Mutating a minibinder against an AraC/XylS-type protein

The target is an AraC/XylS-type helix-turn-helix domain-containing protein from Bacteroidota, possibly just one domain of it. The site is a largely helical surface where aromatic and aliphatic side chains sit among polar ones. All structures and binding effects here are inferred by computation rather than observed.

Target sequence: MGQVIHIDDADSNKHANRIQLFESIYKNLEMGYSPENLEYTSFCFQYFLASIQYQTQFRESNRIQVDNIIQDIIIFMKDNLENNINLDDISAHFSYSKSHLINLFKQKTSYPPMVYYNQLRMQRACSYLQFTLLKIKEIAFKLHFYDPFHFSKAFTREMKMSPQEYRKKYQK

Starting binder, 80 residues: MPKTKKELRKEHRKRFKKNYPETYRYAKSLKKQIKKNKNLSPSTKKKYLRGIKLGLRLAQGAPAGGELTKEEFKKEVKKL

The two are predicted to dock like this:
């Protein structure tokens, strides 16, 4: 599981820590190169190396920036579940080529953008079935399916039961 | 003839490599990784490589040998 960490905050804290670390090494070595002082220096230097390795391999700016962009794309999808957007709409909104958008989104979410968007539409459909009295036809219309048959078919494929069965089982 | 500063640093580096081979190898490997990293800006690469170099100088005896004065060290450490 990845953790989102803002690069600017991490860099600022690590800069101050690195200064203190190197200052302590210098002070110890001014007193001499005893085995204890050299061991201390080696451990401190290893900590510095590990902090740099973490920055270069696991907390790169691209990873943090990618996480932010993916969150923005998902928010845009959620705000437009009833507006029938397509890949061109997302591509234009974020100023990415379609191929770049697909690759970037798949890398982080494991799904192509339009597959993910359709899953969100099905989740919205589940909410309508569970918490409202909207007819299947009305739900299909709100989510911009061609007709209730296509909606029911897509819903059944994703949820492994019909919209009517879902409502019967889960309606609040 | 007395040894130059350069010859003394070479001797100190050999001693560190002998006594702390995994730390030395880690520093060497990380320098290679940083140089090849396409996601780091040139200024970030320079900062990291400078820090690794400073760490090696300290580990290799520069303070006690006069090879890095306190004033020089203070200037270098602020570049991290």
């Amino acid at each position: 599981m990845g953790q989102v960490i803002h690069i600017d905050d991490a860099d600022s804290n690590k800069h101050a820590n690195r200064i203190q670390l190197f200052e302590s090494i210098y002070k110890n070595l001014e007193m001499g190169y005893s085995p204890e002082n050299l061991e201390y220096t080696s451990f401190c230097f290893q900590y510095f190396l590990a902090s740099i390795q973490y920055q270069t391999q696991f907390r790169e700016s691209n990873r943090i920036q990618v996480d932010n962009i993916i969150q923005d794309i998902i928010i845009f999808m959620k705000d437009n579940l009833e507006n029938n957007i397509n890949l061109d709409d997302i591509s234009a909104h974020f100023s990415y080529s379609k191929s770049h958008l697909i690759n970037l989104f798949k890398q982080k979410t494991s799904y192509p953008p339009m597959v993910y968007y359709n899953q969100l539409r099905m989740q919205r459909a589940c909410s309508y079935l569970q918490f409202t009295l909207l007819k299947i036809k009305e739900i299909a219309f709100k989510l911009h399916f061609y007709d209730p048959f296509h909606f029911s078919k897509a819903f059944t494929r994703e949820m492994k039961m019909s919209p009517q069965e879902y409502r019967k089982k889960y309606q609040k | 003839m007395p040894k130059t500063k350069k010859e003394l640093r070479k001797e100190h580096r050999k001693r560190f490599k002998k006594n702390y081979p995994e730390t030395y190898r880690y520093a060497k490997s990380l320098k290679k990784q940083i140089k090849k990293n396409k996601n780091l800006s040139p200024s970030t690469k320079k900062k990291y490589l400078r820090g690794i170099k400073l760490g090696l100088r300290l580990a290799q005896g520069a303070p006690a040998g006069g090879e890095l004065t306190k004033e020089e060290f203070k200037k270098e450490v602020k570049k991290l």

Each trial mutates the parent, meaning the best design so far.

The first trial is R15Y, in the binder's first helix, where Arg15 has no steady target contact. Carrying R15Y, the design is predicted to bind more strongly, and it becomes the parent. Tyr15 packs against target Leu38. Covering that hydrophobic side chain may help, though the contact alone is thin evidence.

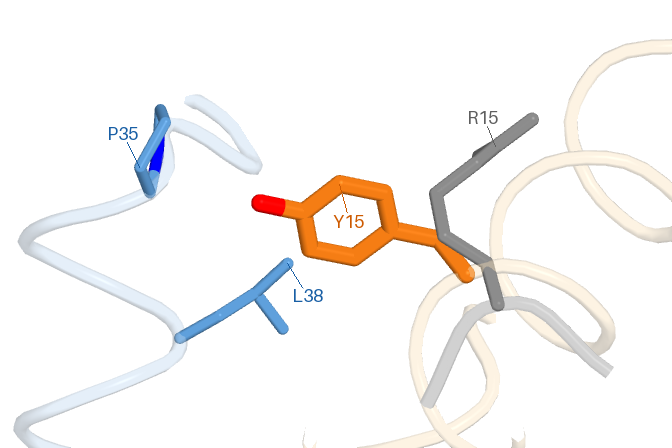
R15Y near target Pro35 and Leu38, with the old side chain gray, the new one orange and target residues blue. Only one of the repeated predictions is pictured each time, with dashes for its possible hydrogen bonds; the discussion ignores those that don't recur across predictions.

S41E/G55R changes loop residue Ser41, which has no steady contact, and Gly55 in the third helix, which grazes target Phe22 and Phe45. Predicted binding is far worse than the parent's. No reliable pose emerges. A long, charged arginine plausibly cannot fit against those rings, but Glu41 may share the blame.

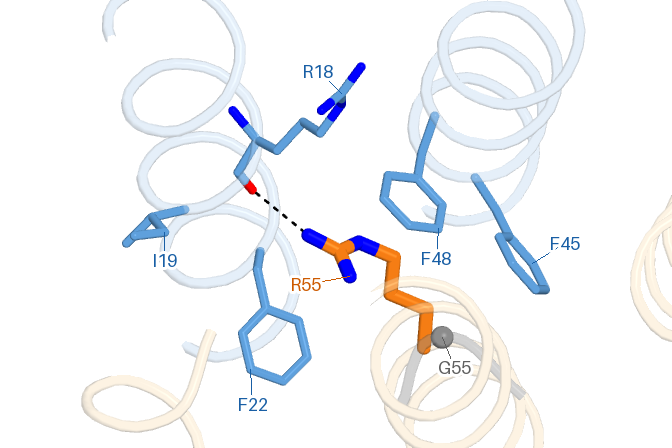
G55R with target Arg18, Ile19, Phe22, Phe45 and Phe48.

A59R replaces a third-helix alanine lightly touching target Tyr33, Leu38 and Thr41. This variant's binding is computed to be far weaker. The complex cannot be modelled with confidence, perhaps because this partly hydrophobic spot accommodates arginine's length and charge poorly.

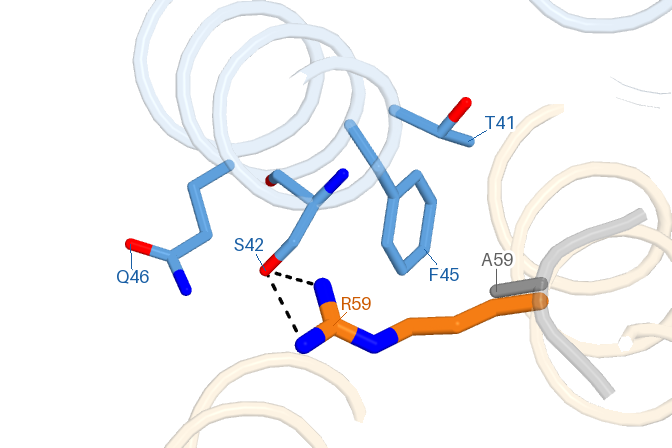
A59R with target Thr41, Ser42, Phe45 and Gln46.

In L30V/P63I, second-helix Leu30 starts against target Leu49, Ile52 and Gln53, and loop residue Pro63 against target Tyr26. With both mutations, the design is probably a stronger binder, and it takes over as parent. Val30 keeps the same partners. Ile63 extends to target Leu29 and Tyr33, with a backbone hydrogen bond to the latter, while binder Gln33 gains a hydrogen bond to target Gln53. Broader loop packing is an appealing explanation, but neither mutation is tested alone.

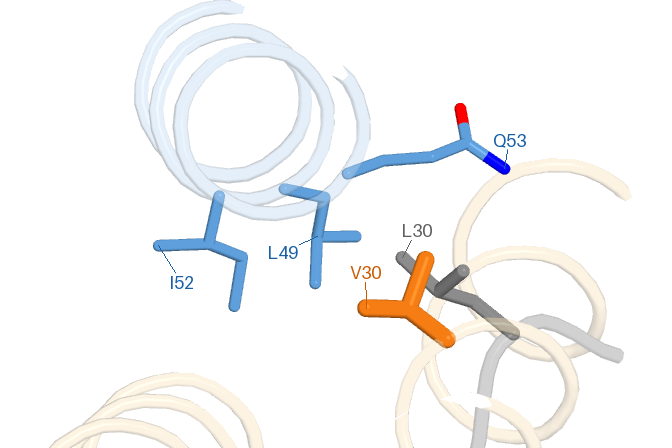
L30V with target Leu49, Ile52 and Gln53.

E7Q/N39S alters first-helix Glu7, which lacks steady contacts, and loop residue Asn39, which now rests on target Gln65. Modelled binding is on par with that of the parent, which stays. Gln7 remains unengaged and Ser39 only brushes target Arg59, suggesting that the old contact contributes little.

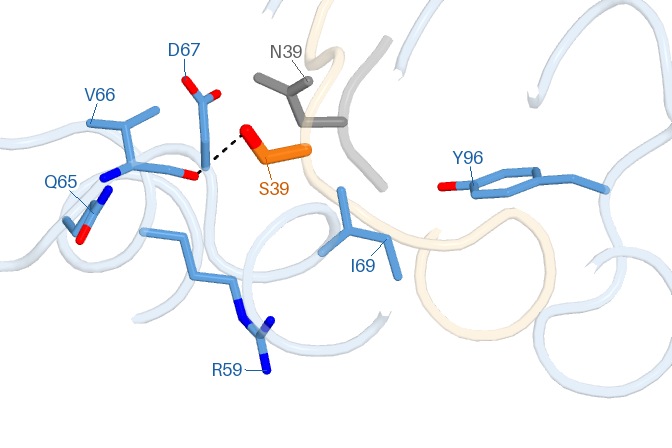
N39S with target Arg59, Gln65 and Tyr96 among its neighbors.

Next is Y26T/G65A. In the second helix, binder Tyr26 packs on target Leu49 and Gln53 and hydrogen-bonds to Gln53 and the Ala50 backbone. Loop residue Gly65 has no steady partner. The variant's predicted binding matches the parent's, so it is not kept. Thr26 retains only Leu49, and Ala65 adds no contact. The tyrosine's hydrogen bonds appear dispensable, possibly because water can replace them.

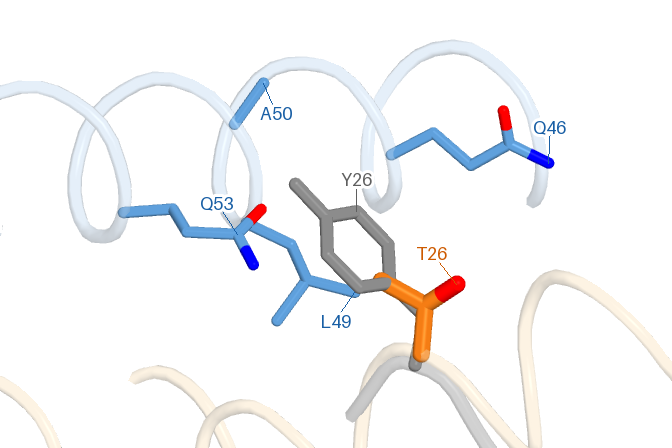
Y26T with target Gln46, Leu49, Ala50 and Gln53.

A59L/K70R revisits the lightly engaged Ala59 and changes fourth-helix Lys70, which packs on target Tyr26, hydrogen-bonds to it through the backbone and forms a salt bridge with target Glu30. Carrying these, the design probably binds no differently, and the parent stands. Arg70 preserves the lysine's contacts, and Leu59 packs against target Thr41, Ser42 and Phe45. Position 59 evidently has some room, so arginine's trouble there is more likely its charge or extra reach.

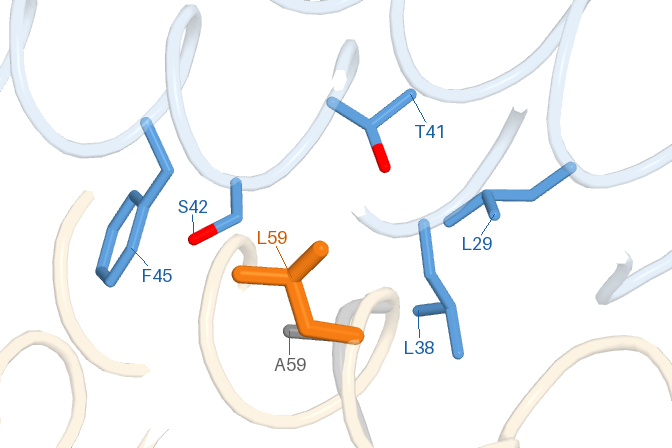
A59L with target Leu29, Leu38, Thr41, Ser42 and Phe45.

Y48D/K70R pairs that same lysine mutation with a change to third-helix Tyr48, which packs on target Ile52 and hydrogen-bonds to target Gln55. Predicted binding improves, and both mutations go forward. Asp48 still touches Ile52 and forms a salt bridge with target Arg18, while binder Asn39 gains hydrogen bonds to target His100 and the Ser97 backbone. Since Arg70 again mimics lysine, the new charge pair is the likelier cause, though it is not isolated.

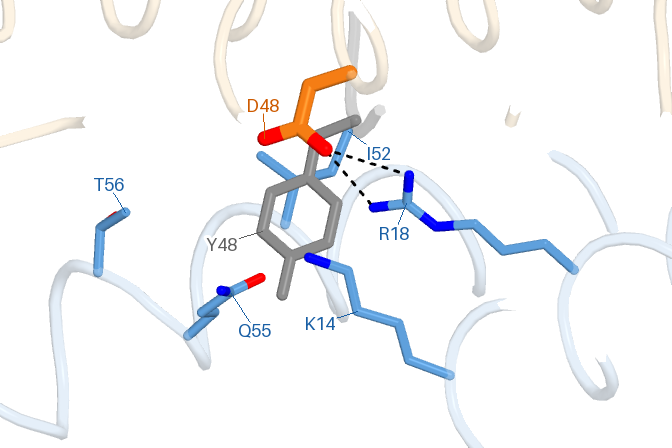
Y48D with target Lys14, Arg18, Ile52, Gln55 and Thr56.

I52F/L80S changes the binder's third-helix Ile52, packed against target Leu49 and Ile52, and its terminal Leu80, which lies on target Arg18 and Phe22. Binding of this variant is expected to be far weaker. There is no dependable pose to inspect. The ring could crowd a snug site, the serine could give up useful hydrophobic cover, or both.

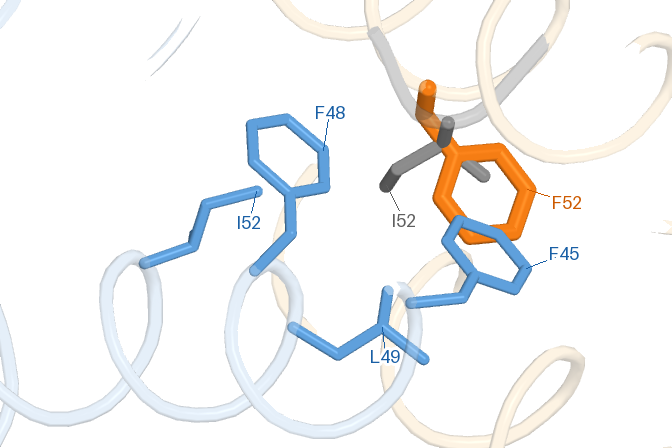
I52F, overlaid on the parent's pose, with target Phe45, Phe48, Leu49 and Ile52.

Y15K removes the binder tyrosine resting on target Leu38. With lysine, the design probably binds about as well, and the parent is retained. Lys15 barely reaches target Tyr33 and Leu38. Aromatic packing therefore seems unnecessary here, and the contacts do not explain why arginine fares worse than tyrosine while lysine does not.

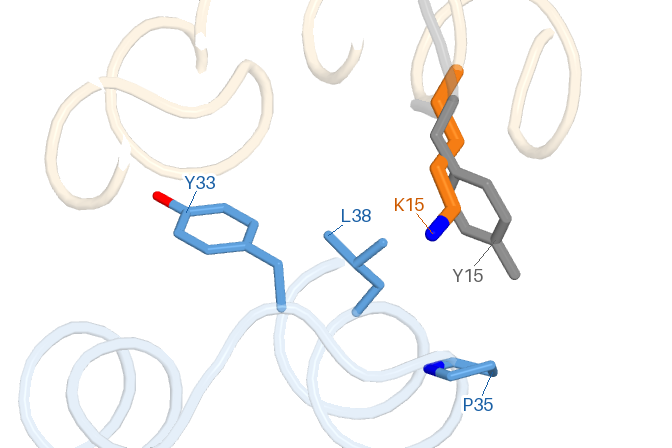
Y15K with target Tyr33, Pro35 and Leu38.

A27L enlarges a second-helix alanine sitting against target Phe45 and Leu49. Computed binding is worse than the parent's. Leu27 has the same partners, but contacts shift elsewhere: binder Phe16 gains target Thr41 and Ser42, while binder Leu58 loses target Ile25 and a backbone hydrogen bond to target Tyr33. The extra bulk may push the binder out of its seat.

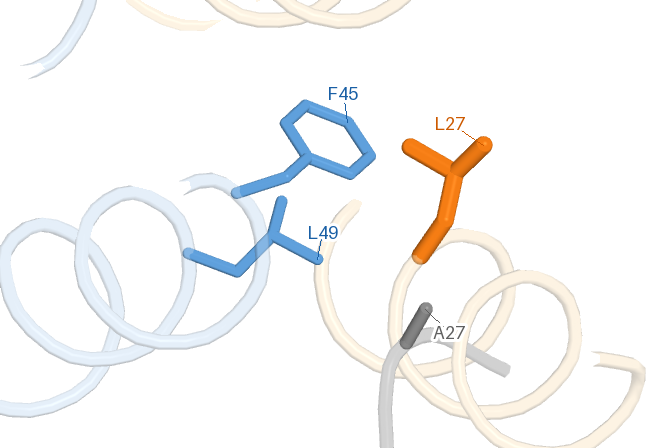
A27L with target Phe45 and Leu49.

G61L/A62M changes a binder loop beside target Tyr33, which Gly61 skims and Ala62 hydrogen-bonds through its backbone. The variant's predicted binding is far weaker. Met62 keeps that bond and adds packing, and Leu61 still hardly touches the ring, but binder His12, Ser41 and Leu68 lose contacts. Glycine allows backbone angles that leucine disfavors, so loop strain is possible, though the two mutations cannot be separated.

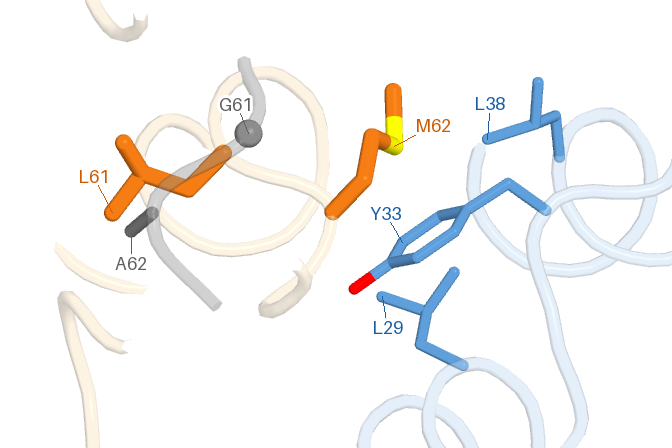
G61L/A62M with target Leu29, Tyr33 and Leu38, the parent overlaid on the new pose.

F73W enlarges a fourth-helix ring packed on target Phe22, Glu23 and Tyr26. Carrying it, the design is probably no different in strength, and the parent stays. Trp73 keeps those partners and hydrogen-bonds to Glu23, but binder Val77 loses target Phe22 and binder Leu68 stops packing on target Tyr26. Gains and losses may cancel.

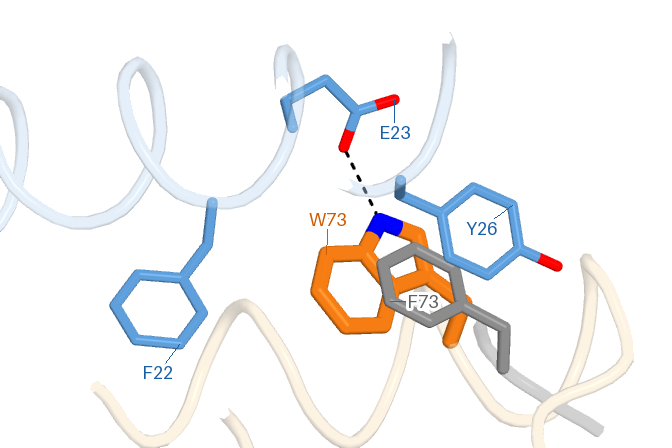
F73W with target Phe22, Glu23 and Tyr26.

In S41G/R70Q, binder Ser41 now packs on target Ser95 with a hydrogen bond between their backbones, and Arg70 holds target Tyr26 and Glu30. Predicted binding is level with that of the parent, which is kept. Gly41 loses its contacts, and Gln70 keeps Tyr26 but gives up the salt bridge. Neither lost interaction looks essential.

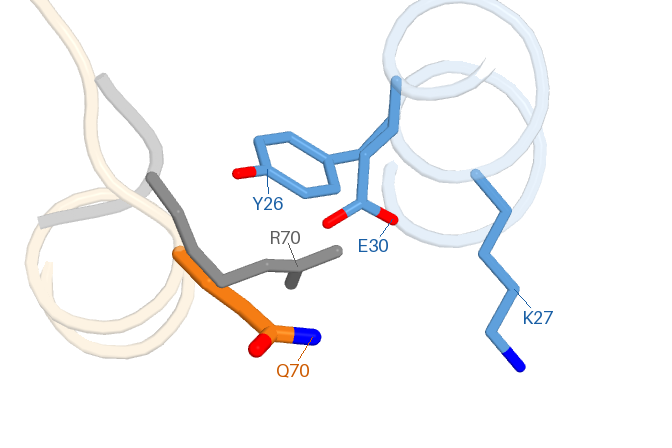
R70Q with target Tyr26, Lys27 and Glu30.

H12N/Q33E changes first-helix His12, resting on target Tyr33, and second-helix Gln33, hydrogen-bonded to target Gln53. This variant's modelled binding is about the same, so it is not adopted. Both replacements preserve those contacts, which probably explains the tie.

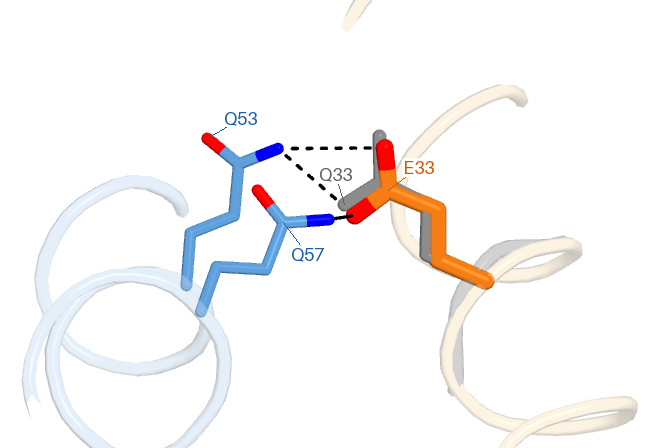
Q33E with target Gln53 and Gln57.

T23A/G51R alters second-helix Thr23, hydrogen-bonded to target Ser42 and Gln46, and third-helix Gly51, which just touches target Phe22, Phe45 and Phe48. With these, the design is predicted to bind far more weakly. Ala23 packs on target Phe45 and Gln46 without the hydrogen bonds, Arg51 lands near the like charge of target Arg18, and binder Val30 loses target Leu49 and Ile52. Repulsion, crowding and lost hydrogen bonds could all contribute.

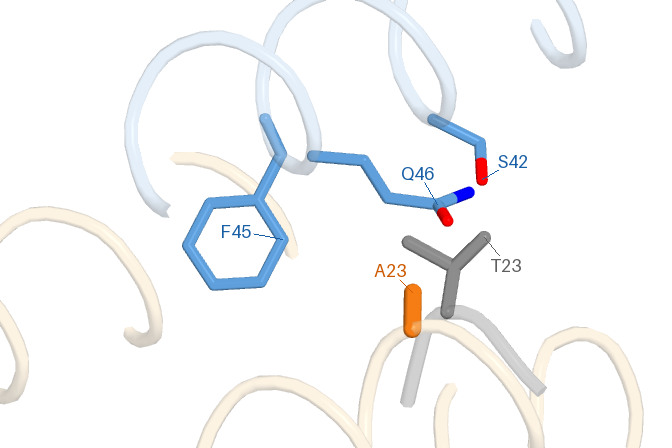
T23A with target Ser42, Phe45 and Gln46.

The best design overall carries R15Y/L30V/Y48D/P63I/K70R. It has a confidently modelled interface and far better predicted binding than the start.

Final binder: MPKTKKELRKEHRKYFKKNYPETYRYAKSVKKQIKKNKNLSPSTKKKDLRGIKLGLRLAQGAIAGGELTREEFKKEVKKL

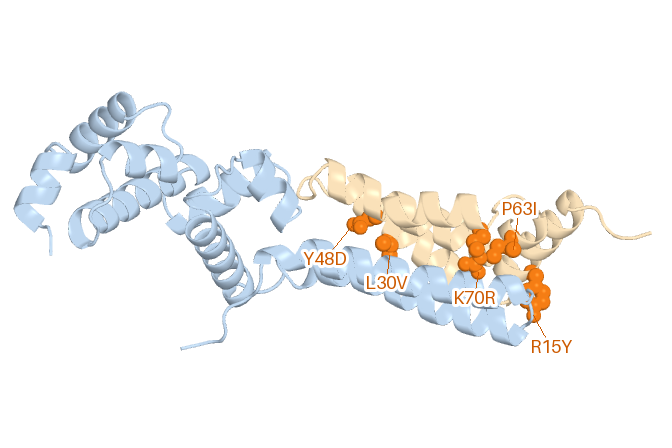
The final complex, with the target pale blue, the binder pale orange and side chains differing from the start as orange spheres.

For this target, the predictions favor close hydrophobic packing. Binder Ala27, Val30, Ile52 and Leu56 cover the target's Phe45/Leu49/Ile52 patch. Binder Leu54, Leu58, Phe73, Val77 and Leu80 surround target Phe22, and Ile63 reaches target Tyr26, Leu29 and Tyr33. Around this core, the favored design places an acidic residue at binder position 48 beside target Arg18, and a hydrogen-bonding threonine at 23 beside target Ser42 and Gln46.

They also favor keeping binder position 27 small and arginine out of 59. On the less certain evidence of paired mutations, keep the glycines at 51, 55 and 61, Ala62, and the aliphatic residues at 52 and 80, and avoid positive charge near target Arg18. Binder positions 7, 12, 26, 33, 39, 65 and 70 tolerate the replacements tried, 15 takes tyrosine or lysine, and 73 accepts either large aromatic ring tested.